User: My target is a tetratricopeptide repeat protein from Spirulina, possibly just one domain of it.

Target sequence: MATRESLFLAYGEKQRLEQLAPLRMAMAANYLALGNGEQASELYQQAFTLAWAAQQYAYAGDALDALAALYSDYGQIDEAINLYQERIKAAQYAYDRYAVMETYDRIAQLHRRQGNYTAALNALRSGREVALELGHREGYFEEAMELVIQEQFEGN

Starting minibinder: MKKFIISTLDTTAKELKEIVRDPGISDDQKYETISIVRDIIDSFDDMFPDDPDIQEQVDILRDAYNKAVEEVS

Computed backbone of the complex, before any changes:
Amino acid sequence: MATRESLFLAYGEKQRLEQLAPLRMAMAANYLALGNGEQASELYQQAFTLAWAAQQYAYAGDALDALAALYSDYGQIDEAINLYQERIKAAQYAYDRYAVMETYDRIAQLHRRQGNYTAALNALRSGREVALELGHREGYFEEAMELVIQEQFEGN
Amino acid sequence: MKKFIISTLDTTAKELKEIVRDPGISDDQKYETISIVRDIIDSFDDMFPDDPDIQEQVDILRDAYNKAVEEVS
């Protein structure tokens, strides 16, 4: 039985707050690769908190992205959507407009899976607005919106 | 997100207590841990000063910090 990893386990180098979240992210990725999603989830939650405390909003956003993906894989779609909404806030703090755009796409896909086509289209419209700002991928969002509208008419 | 913060601060307090009482951990590492915990406390005092649930957990962590400082002095 593996014991839980210590938050403060670092020998040979001086340890500072800003080093803890990246370490937790790496540990979480290793547990995920080993198929231990429960341990990975706990480590990503800790990485988020430690990154937020260190004002490392890029790491905080990455932790939220990984958590949302895990919740989605477990079929907890409403919770995954909530986590992606928090991921957008972290991306705004990090000035990462690409992450904002990509996360709107993730939210739209989850709404589409639930048959919430109005919410999916609203998320895609928001993503398209960011794509326009970036000068990149507007056509992707336009095509995605067309596909969602077609799916709405055909099935629901 | 609030739940993640509260859970991690709780774990931090418990680990701090365990670390300062572990004779196998060097004094330098104990001091480093205490210093990091202080930084965490200061960050959440500044960021979420009006959230009573987070501030309650910060107070618990501060109490653990004060006791840890006393134990290693």
């Amino acid at each position: 039985m593996a014991t839980r990893e210590s938050l403060f386990l670092a020998y040979g180098e001086k340890q500072r707050l800003e080093q803890l979240a990246p370490l937790r992210m790496a540990m979480a990725a290793n547990y995920l690769a080993l198929g231990n999603g429960e341990q990975a989830s706990e480590l990503y939650q800790q990485a988020f908190t430690l990154a937020w405390a260190a004002q490392q909003y890029a790491y905080a956003g990455d932790a939220l992205d990984a958590l949302a993906a895990l919740y989605s894989d477990y079929g907890q779609i409403d919770e995954a959507i909530n986590l992606y909404q928090e991921r957008i806030k972290a991306a705004q703090y990090a000035y990462d407009r690409y992450a904002v755009m990509e996360t709107y796409d993730r939210i739209a896909q989850l709404h589409r899976r639930q048959g919430n086509y109005t919410a999916a289209l609203n998320a895609l419209r928001s993503g398209r607005e960011v794509a326009l700002e970036l000068g990149h991928r507007e056509g992707y969002f336009e095509e995605a919106m067309e596909l969602v509208i077609q799916e709405q008419f055909e099935g629901n | 997100m609030k739940k993640f913060i509260i859970s991690t601060l709780d774990t931090t307090a418990k680990e701090l207590k365990e670390i300062v009482r572990d004779p196998g951990i060097s004094d330098d590492q104990k001091y480093e841990t205490i210093s990091i915990v202080r930084d965490i406390i200061d960050s959440f005092d500044d960021m979420f000063p009006d959230d009573p649930d987070i501030q309650e957990q910060v107070d618990i962590l501060r109490d653990a910090y004060n006791k840890a400082v006393e134990e290693v002095s």

How does this design sit on the target?

Expert: It uses two helices. Binder Phe4, Ile5, Thr8 and Phe44 gather around a helical patch containing target Phe48, Thr49 and Ala53, with binder Met1, Met47 and Phe48 against nearby target Trp52. Binder Glu15, Glu32 and Ile36 meet a target loop running from Ser6 to Arg16. The structures and all effects on binding are computed predictions, not measurements.

User: The first design has isoleucine in place of Glu15 and arginine in place of Ile19, in helix 1. Both original residues touch target Phe8, and Glu15 also forms a salt bridge with target Arg4 and hydrogen bonds to Ser6 and the Leu7 backbone. Is binding up, down or flat?

Expert: Far down in the prediction, with no reliable pose. Losing those polar bonds or burying a charge could be responsible, but the edits cannot be separated.

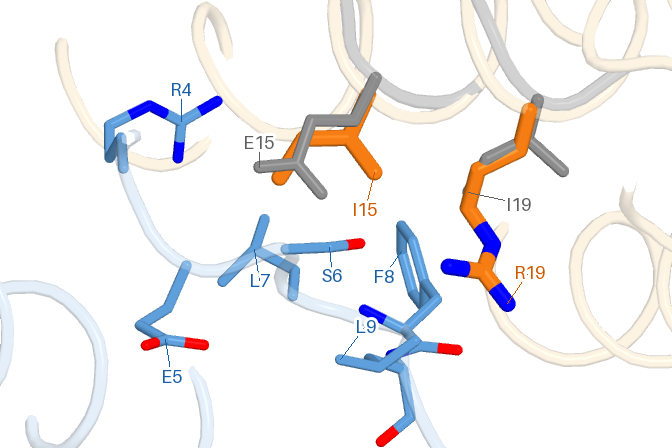
Isoleucine in place of Glu15 and arginine in place of Ile19, overlaid on the earlier pose, with old side chains gray, new ones orange and target residues Arg4 to Leu9 blue. These views use one predicted model apiece and draw its polar contacts as dashes; the text goes by what most predictions agree on, which may be fewer bonds.

User: In helix 2, Glu32 rests against target Lys14. Is asparagine in its place expected to enhance or reduce affinity?

Expert: It is expected to reduce it sharply, and the binder's placement becomes uncertain. Asparagine is shorter and neutral, so it may suit the positive lysine less well.

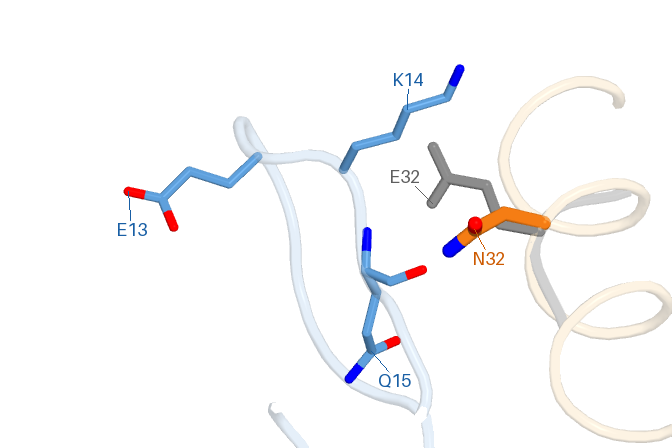
Asparagine in place of Glu32, overlaid on the earlier pose beside target Glu13, Lys14 and Gln15.

User: Next come glutamate in place of Asp28, which has no steady target contact, and glutamine in place of Met47, which touches target Trp52, Ala53 and Gln55. What is the predicted consequence?

Expert: Improvement. Gln47 hydrogen-bonds to target Tyr57 and Trp52, including the latter's backbone, while Glu28 only grazes target Lys14. The amide's bonds seem the likelier cause, though neither edit is tested alone. Both enter the parent sequence, on which further edits are made.

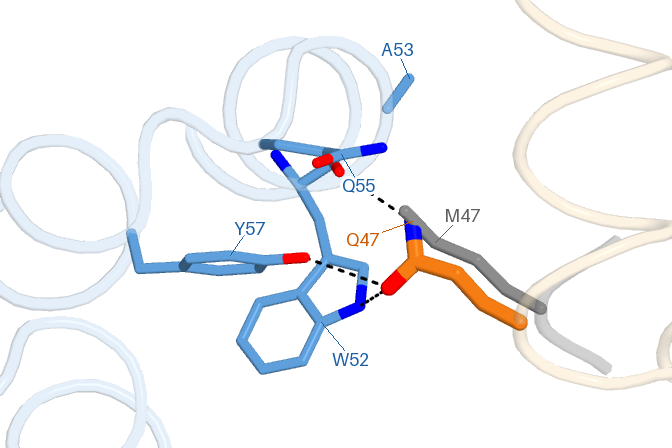
Glutamine in place of Met47, with target Trp52, Ala53, Gln55 and Tyr57.

User: In helix 2, Ile36 contacts target Phe8 and Gln15 through Leu17, and Phe44 covers target Thr49 and Ala53. Can serine in place of Ile36 plus glutamine in place of Phe44 be regarded as beneficial?

Expert: No, the pair is predicted to be highly detrimental, and no convincing pose emerges. Two polar replacements probably strip too much hydrophobic surface from this helix.

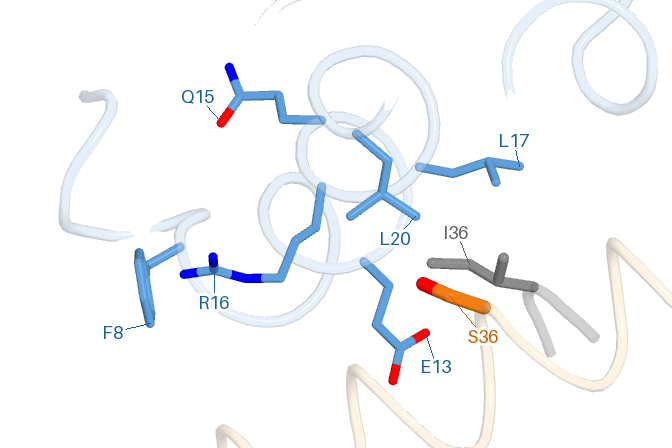
Serine in place of Ile36, with target Phe8, Gln15, Arg16 and Leu17.

User: Take aspartate in place of Met1 and isoleucine in place of Glu32. Met1 touches target Phe48, Trp52 and Glu86, while Glu32 meets target Lys14 and hydrogen-bonds to the Gln15 backbone. Does this bind more poorly than the parent sequence, as my colleague thinks?

Expert: Yes, it is predicted to bind far more poorly. The binder adopts another pose, with Asp1 brushing target Glu13 and Ile32 making no lasting contact. Lost aromatic packing and the lost hydrogen bond may both contribute.

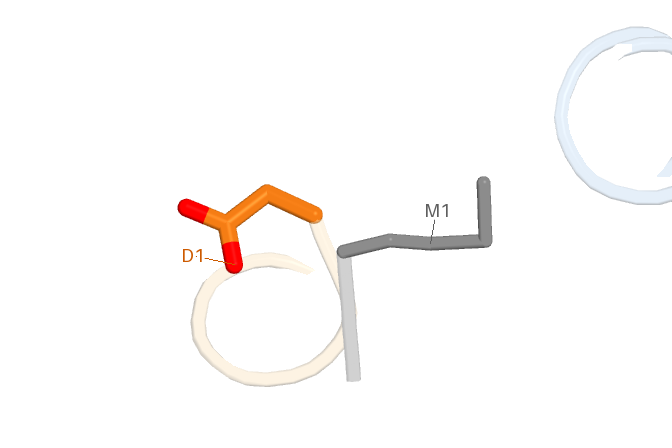
Aspartate in place of Met1, with the old binder overlaid on the new pose and no target residue near enough to draw.

User: Does the design lose affinity with only asparagine in place of Phe44, the ring over target Thr49 and Ala53?

Expert: Yes, much of its predicted affinity is lost, along with any dependable pose. A small amide presumably cannot replace the ring's broad nonpolar face.

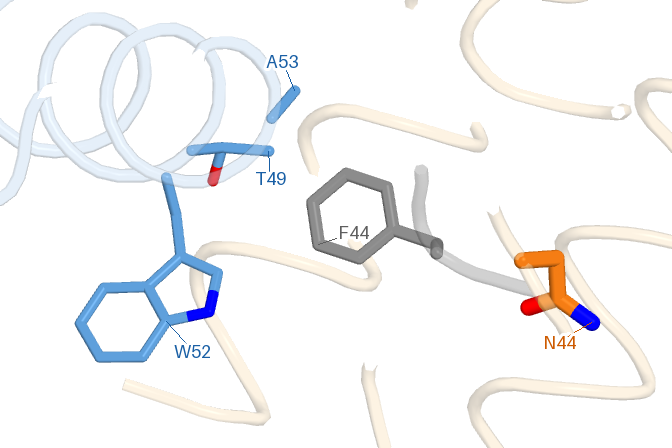
Asparagine in place of Phe44, overlaid on the earlier pose beside target Thr49, Trp52 and Ala53.

User: In helix 1, Ile5 lies against target Phe48 and Thr49. With valine in its place, is binding up, down or flat?

Expert: Down, as modelled. Val5 keeps target Thr49 but loses Phe48, probably because it is one carbon smaller. Binder Gln47 also loses its bond to target Tyr57.

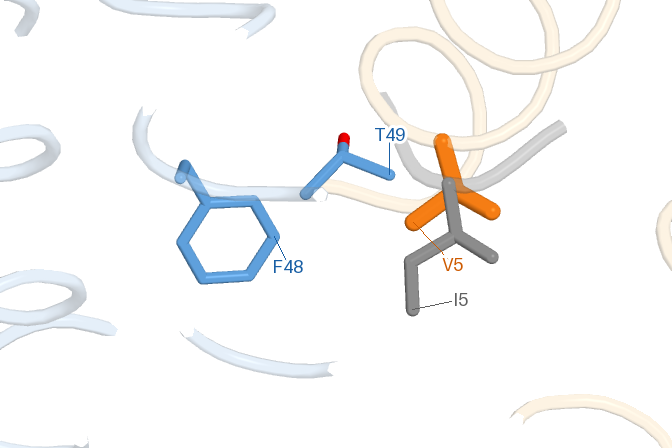
Valine in place of Ile5, with target Phe48 and Thr49.

User: Is alanine in place of Ile5, against those same two target residues, expected to enhance or reduce affinity?

Expert: A large reduction is expected, and no pose is trustworthy. Alongside valine, this suggests that the cost grows as the side chain shrinks.

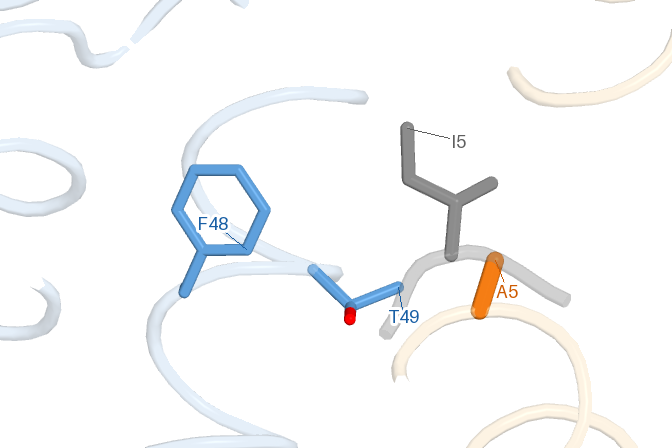
Alanine in place of Ile5, with target Phe48 and Thr49.

User: The binder's own Phe48, in a loop, leans on target Trp52. What verdict describes the predicted effect of tyrosine in its place?

Expert: None. Tyr48 hydrogen-bonds to target Trp52 and binder Ile25 reaches target Leu9, but binder Gln47 lets go of target Tyr57. These changes may roughly cancel, and the edit is not kept.

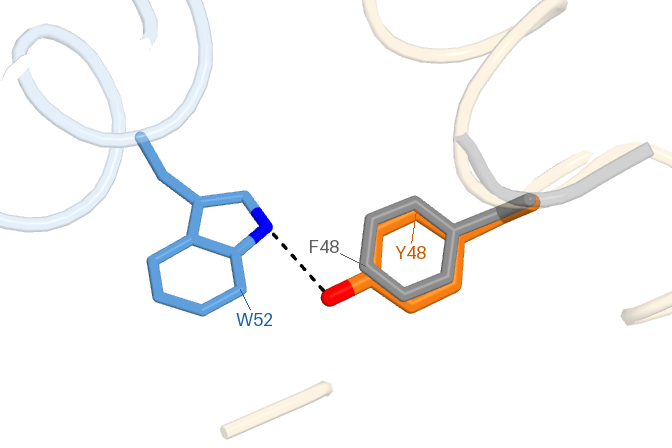
Tyrosine in place of binder Phe48, with target Trp52.

User: Ile5 touches target Phe48 and Thr49, and binder Thr11 touches target Leu7. Is threonine in place of Ile5 with tryptophan in place of Thr11 beneficial?

Expert: No, it is computed to be very detrimental, leaving the pose unresolved. A smaller, more polar residue at position 5 could be enough, although the bulky tryptophan may also interfere.

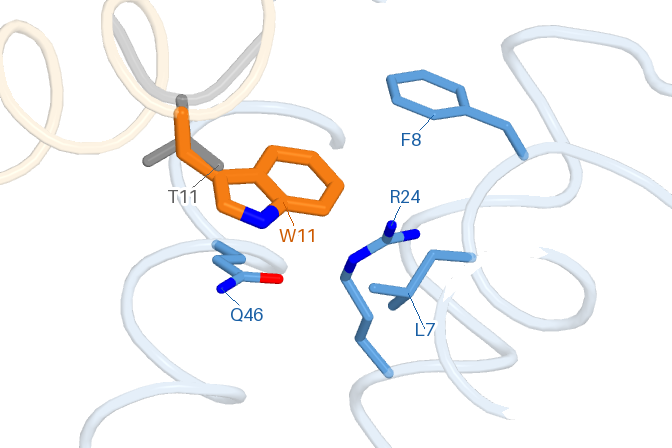
Tryptophan in place of Thr11, with target Leu7, Phe8, Arg24 and Gln46.

User: My colleague expects weaker binding with valine in place of Phe44, which covers target Thr49 and Ala53. Do you agree?

Expert: Yes, predicted binding is much weaker, with no settled pose. Valine is nonpolar too, so the ring's size or shape seems to matter.

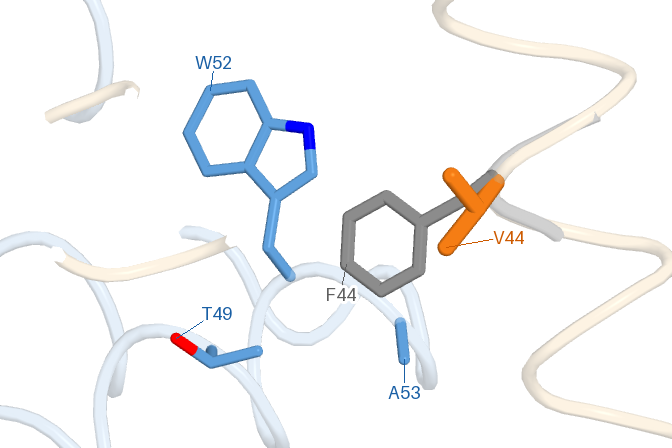
Valine in place of Phe44, overlaid on the earlier pose beside target Thr49, Trp52 and Ala53.

User: At that same patch, does glutamine in place of Phe44 lose affinity on its own?

Expert: Yes, the predicted loss is large. Gln44 scarcely reaches target Ala53, and binder Ile5, Glu32 and Gln47 lose interactions with target Phe48, Gln15 and Tyr57, respectively. The ring may help seat the whole interface.

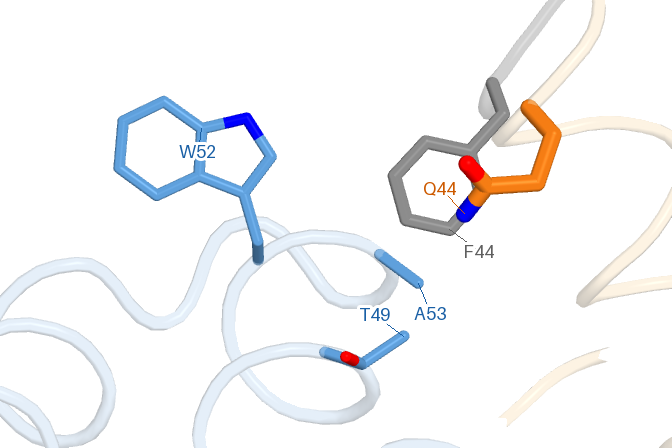
Glutamine in place of Phe44, with target Thr49, Trp52 and Ala53.

User: Now consider glutamine in place of Glu15, which hydrogen-bonds to target Ser6 and Leu7, and leucine in place of Asp39, which grazes target Leu17. Up, down or flat?

Expert: About flat in the prediction, so neither edit is kept. The pose shifts, with Gln15 bonding to target Gln46 and Leu39 lying against target Glu13 and Leu17. Binder Met1 gains contacts while Phe4 loses some, possibly an even trade.

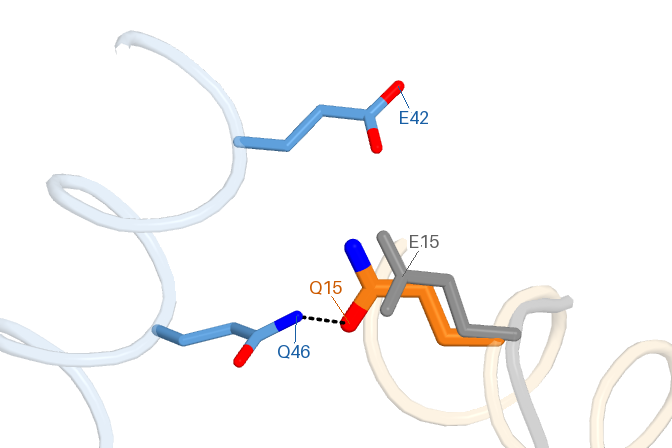
Glutamine in place of Glu15 near target Glu42 and Gln46, with the old binder overlaid on the new pose.

User: What about tyrosine in place of Ile5, beside target Phe48 and Thr49, with alanine in place of Ile25, a loop residue lacking steady target contact? Enhancing or reducing?

Expert: Expected to be reducing. Tyr5 keeps both contacts and adds target Trp52, but binder Phe4 loses target Leu64 and binder Gln47 loses its bond to target Tyr57. The larger ring may displace its neighbours, though the alanine could contribute.

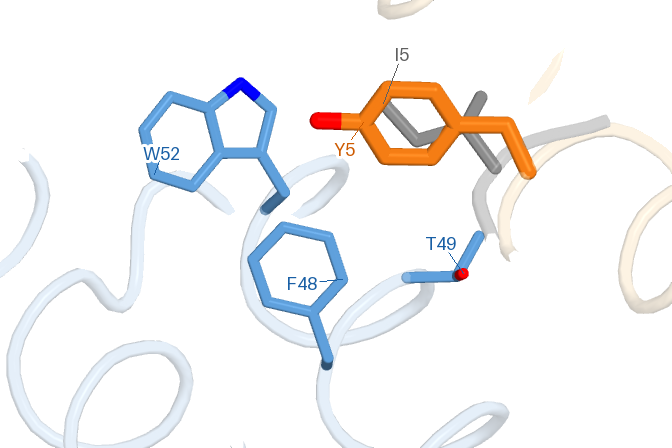
Tyrosine in place of Ile5, with target Phe48, Thr49 and Trp52.

User: Gln29, in helix 2, lightly brushes target Tyr11, Gly12 and Gln15. What is predicted for leucine in its place?

Expert: Decline. The binder docks differently, with Leu29 against target Leu20. A purely nonpolar side chain cannot hydrogen-bond to the loop and may favor a competing hydrophobic site.

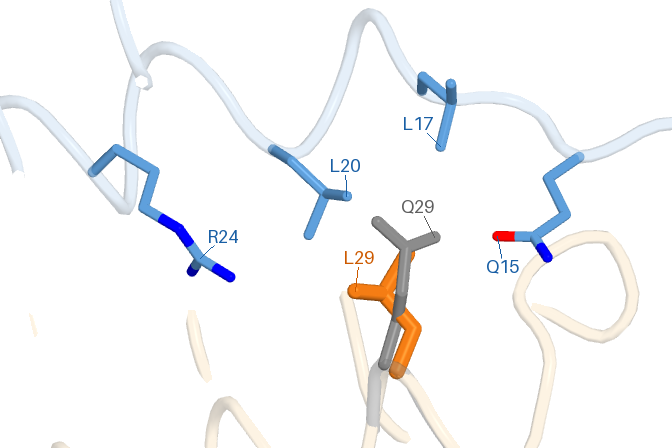
Leucine in place of Gln29 near target Gln15, Leu17, Leu20 and Arg24, with the old binder overlaid on the new pose.

User: Can lysine in place of Gln29, at the edge of that same target loop, be regarded as beneficial?

Expert: Yes, it is predicted to be beneficial, and it joins the parent sequence. Lys29 lies along target Ala10, Tyr11 and Gly12 and hydrogen-bonds to the backbone of Gly12 and Glu13. Its long chain and charged tip probably suit the loop's surface and exposed carbonyls. Binder Glu15, Ile25 and Glu32 also gain loop contacts.

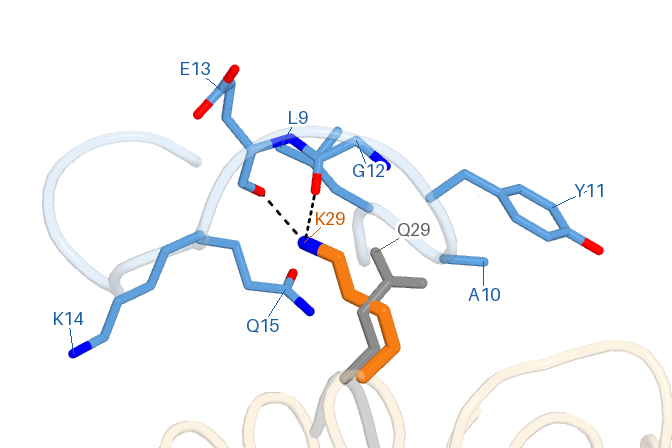
Lysine in place of Gln29, with target Leu9 through Gln15.

User: Take glutamine in place of Ile5 and leucine in place of Thr8. Ile5 touches target Phe48 and Thr49, while Thr8 touches target Gln46 and hydrogen-bonds to Thr49. My colleague suspects poorer binding than the parent sequence. Is that so?

Expert: Yes, modelled binding is far poorer. Gln5 hardly meets the old partners. Leu8 touches target Leu7, Gln46, Thr49 and Leu50 but lacks the hydrogen bond, and binder Phe4 and Phe44 lose contacts. Either edit could be loosening this patch.

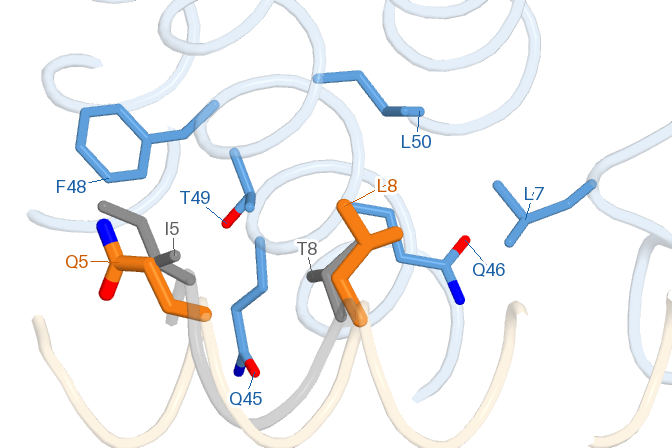
Leucine in place of Thr8 and glutamine in place of Ile5, with target Leu7, Gln46, Phe48, Thr49 and Leu50.

User: Which design comes out best, and what does this target want from a binder?

Expert: The best has glutamate in place of Asp28, lysine in place of Gln29 and glutamine in place of Met47. Its predicted binding is far better than the starting design's, and its interface is modelled with confidence.

Final sequence: MKKFIISTLDTTAKELKEIVRDPGISDEKKYETISIVRDIIDSFDDQFPDDPDIQEQVDILRDAYNKAVEEVS

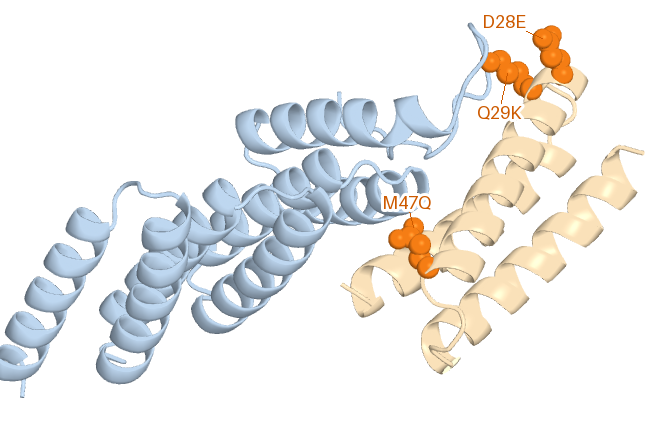
The final complex, with the target pale blue, the binder pale orange and side chains that differ from the start as orange spheres.

Against the target's helical patch, the predictions favor closely fitted hydrophobic side chains, namely isoleucine at binder position 5 and phenylalanine at 44. Binder Phe4 and Thr8 also sit there, and Ile36 lies against the target loop, though no design isolates their contributions.

Around that core, they favor long polar side chains that reach the target's backbone: Lys29 and Glu32 along the loop, and probably Gln47 beside target Trp52. They argue against shrinking Ile5, making position 44 small or polar, and placing asparagine at 32 or leucine at 29. Extra contacts at one position tend to bring no predicted gain when established ones are lost elsewhere.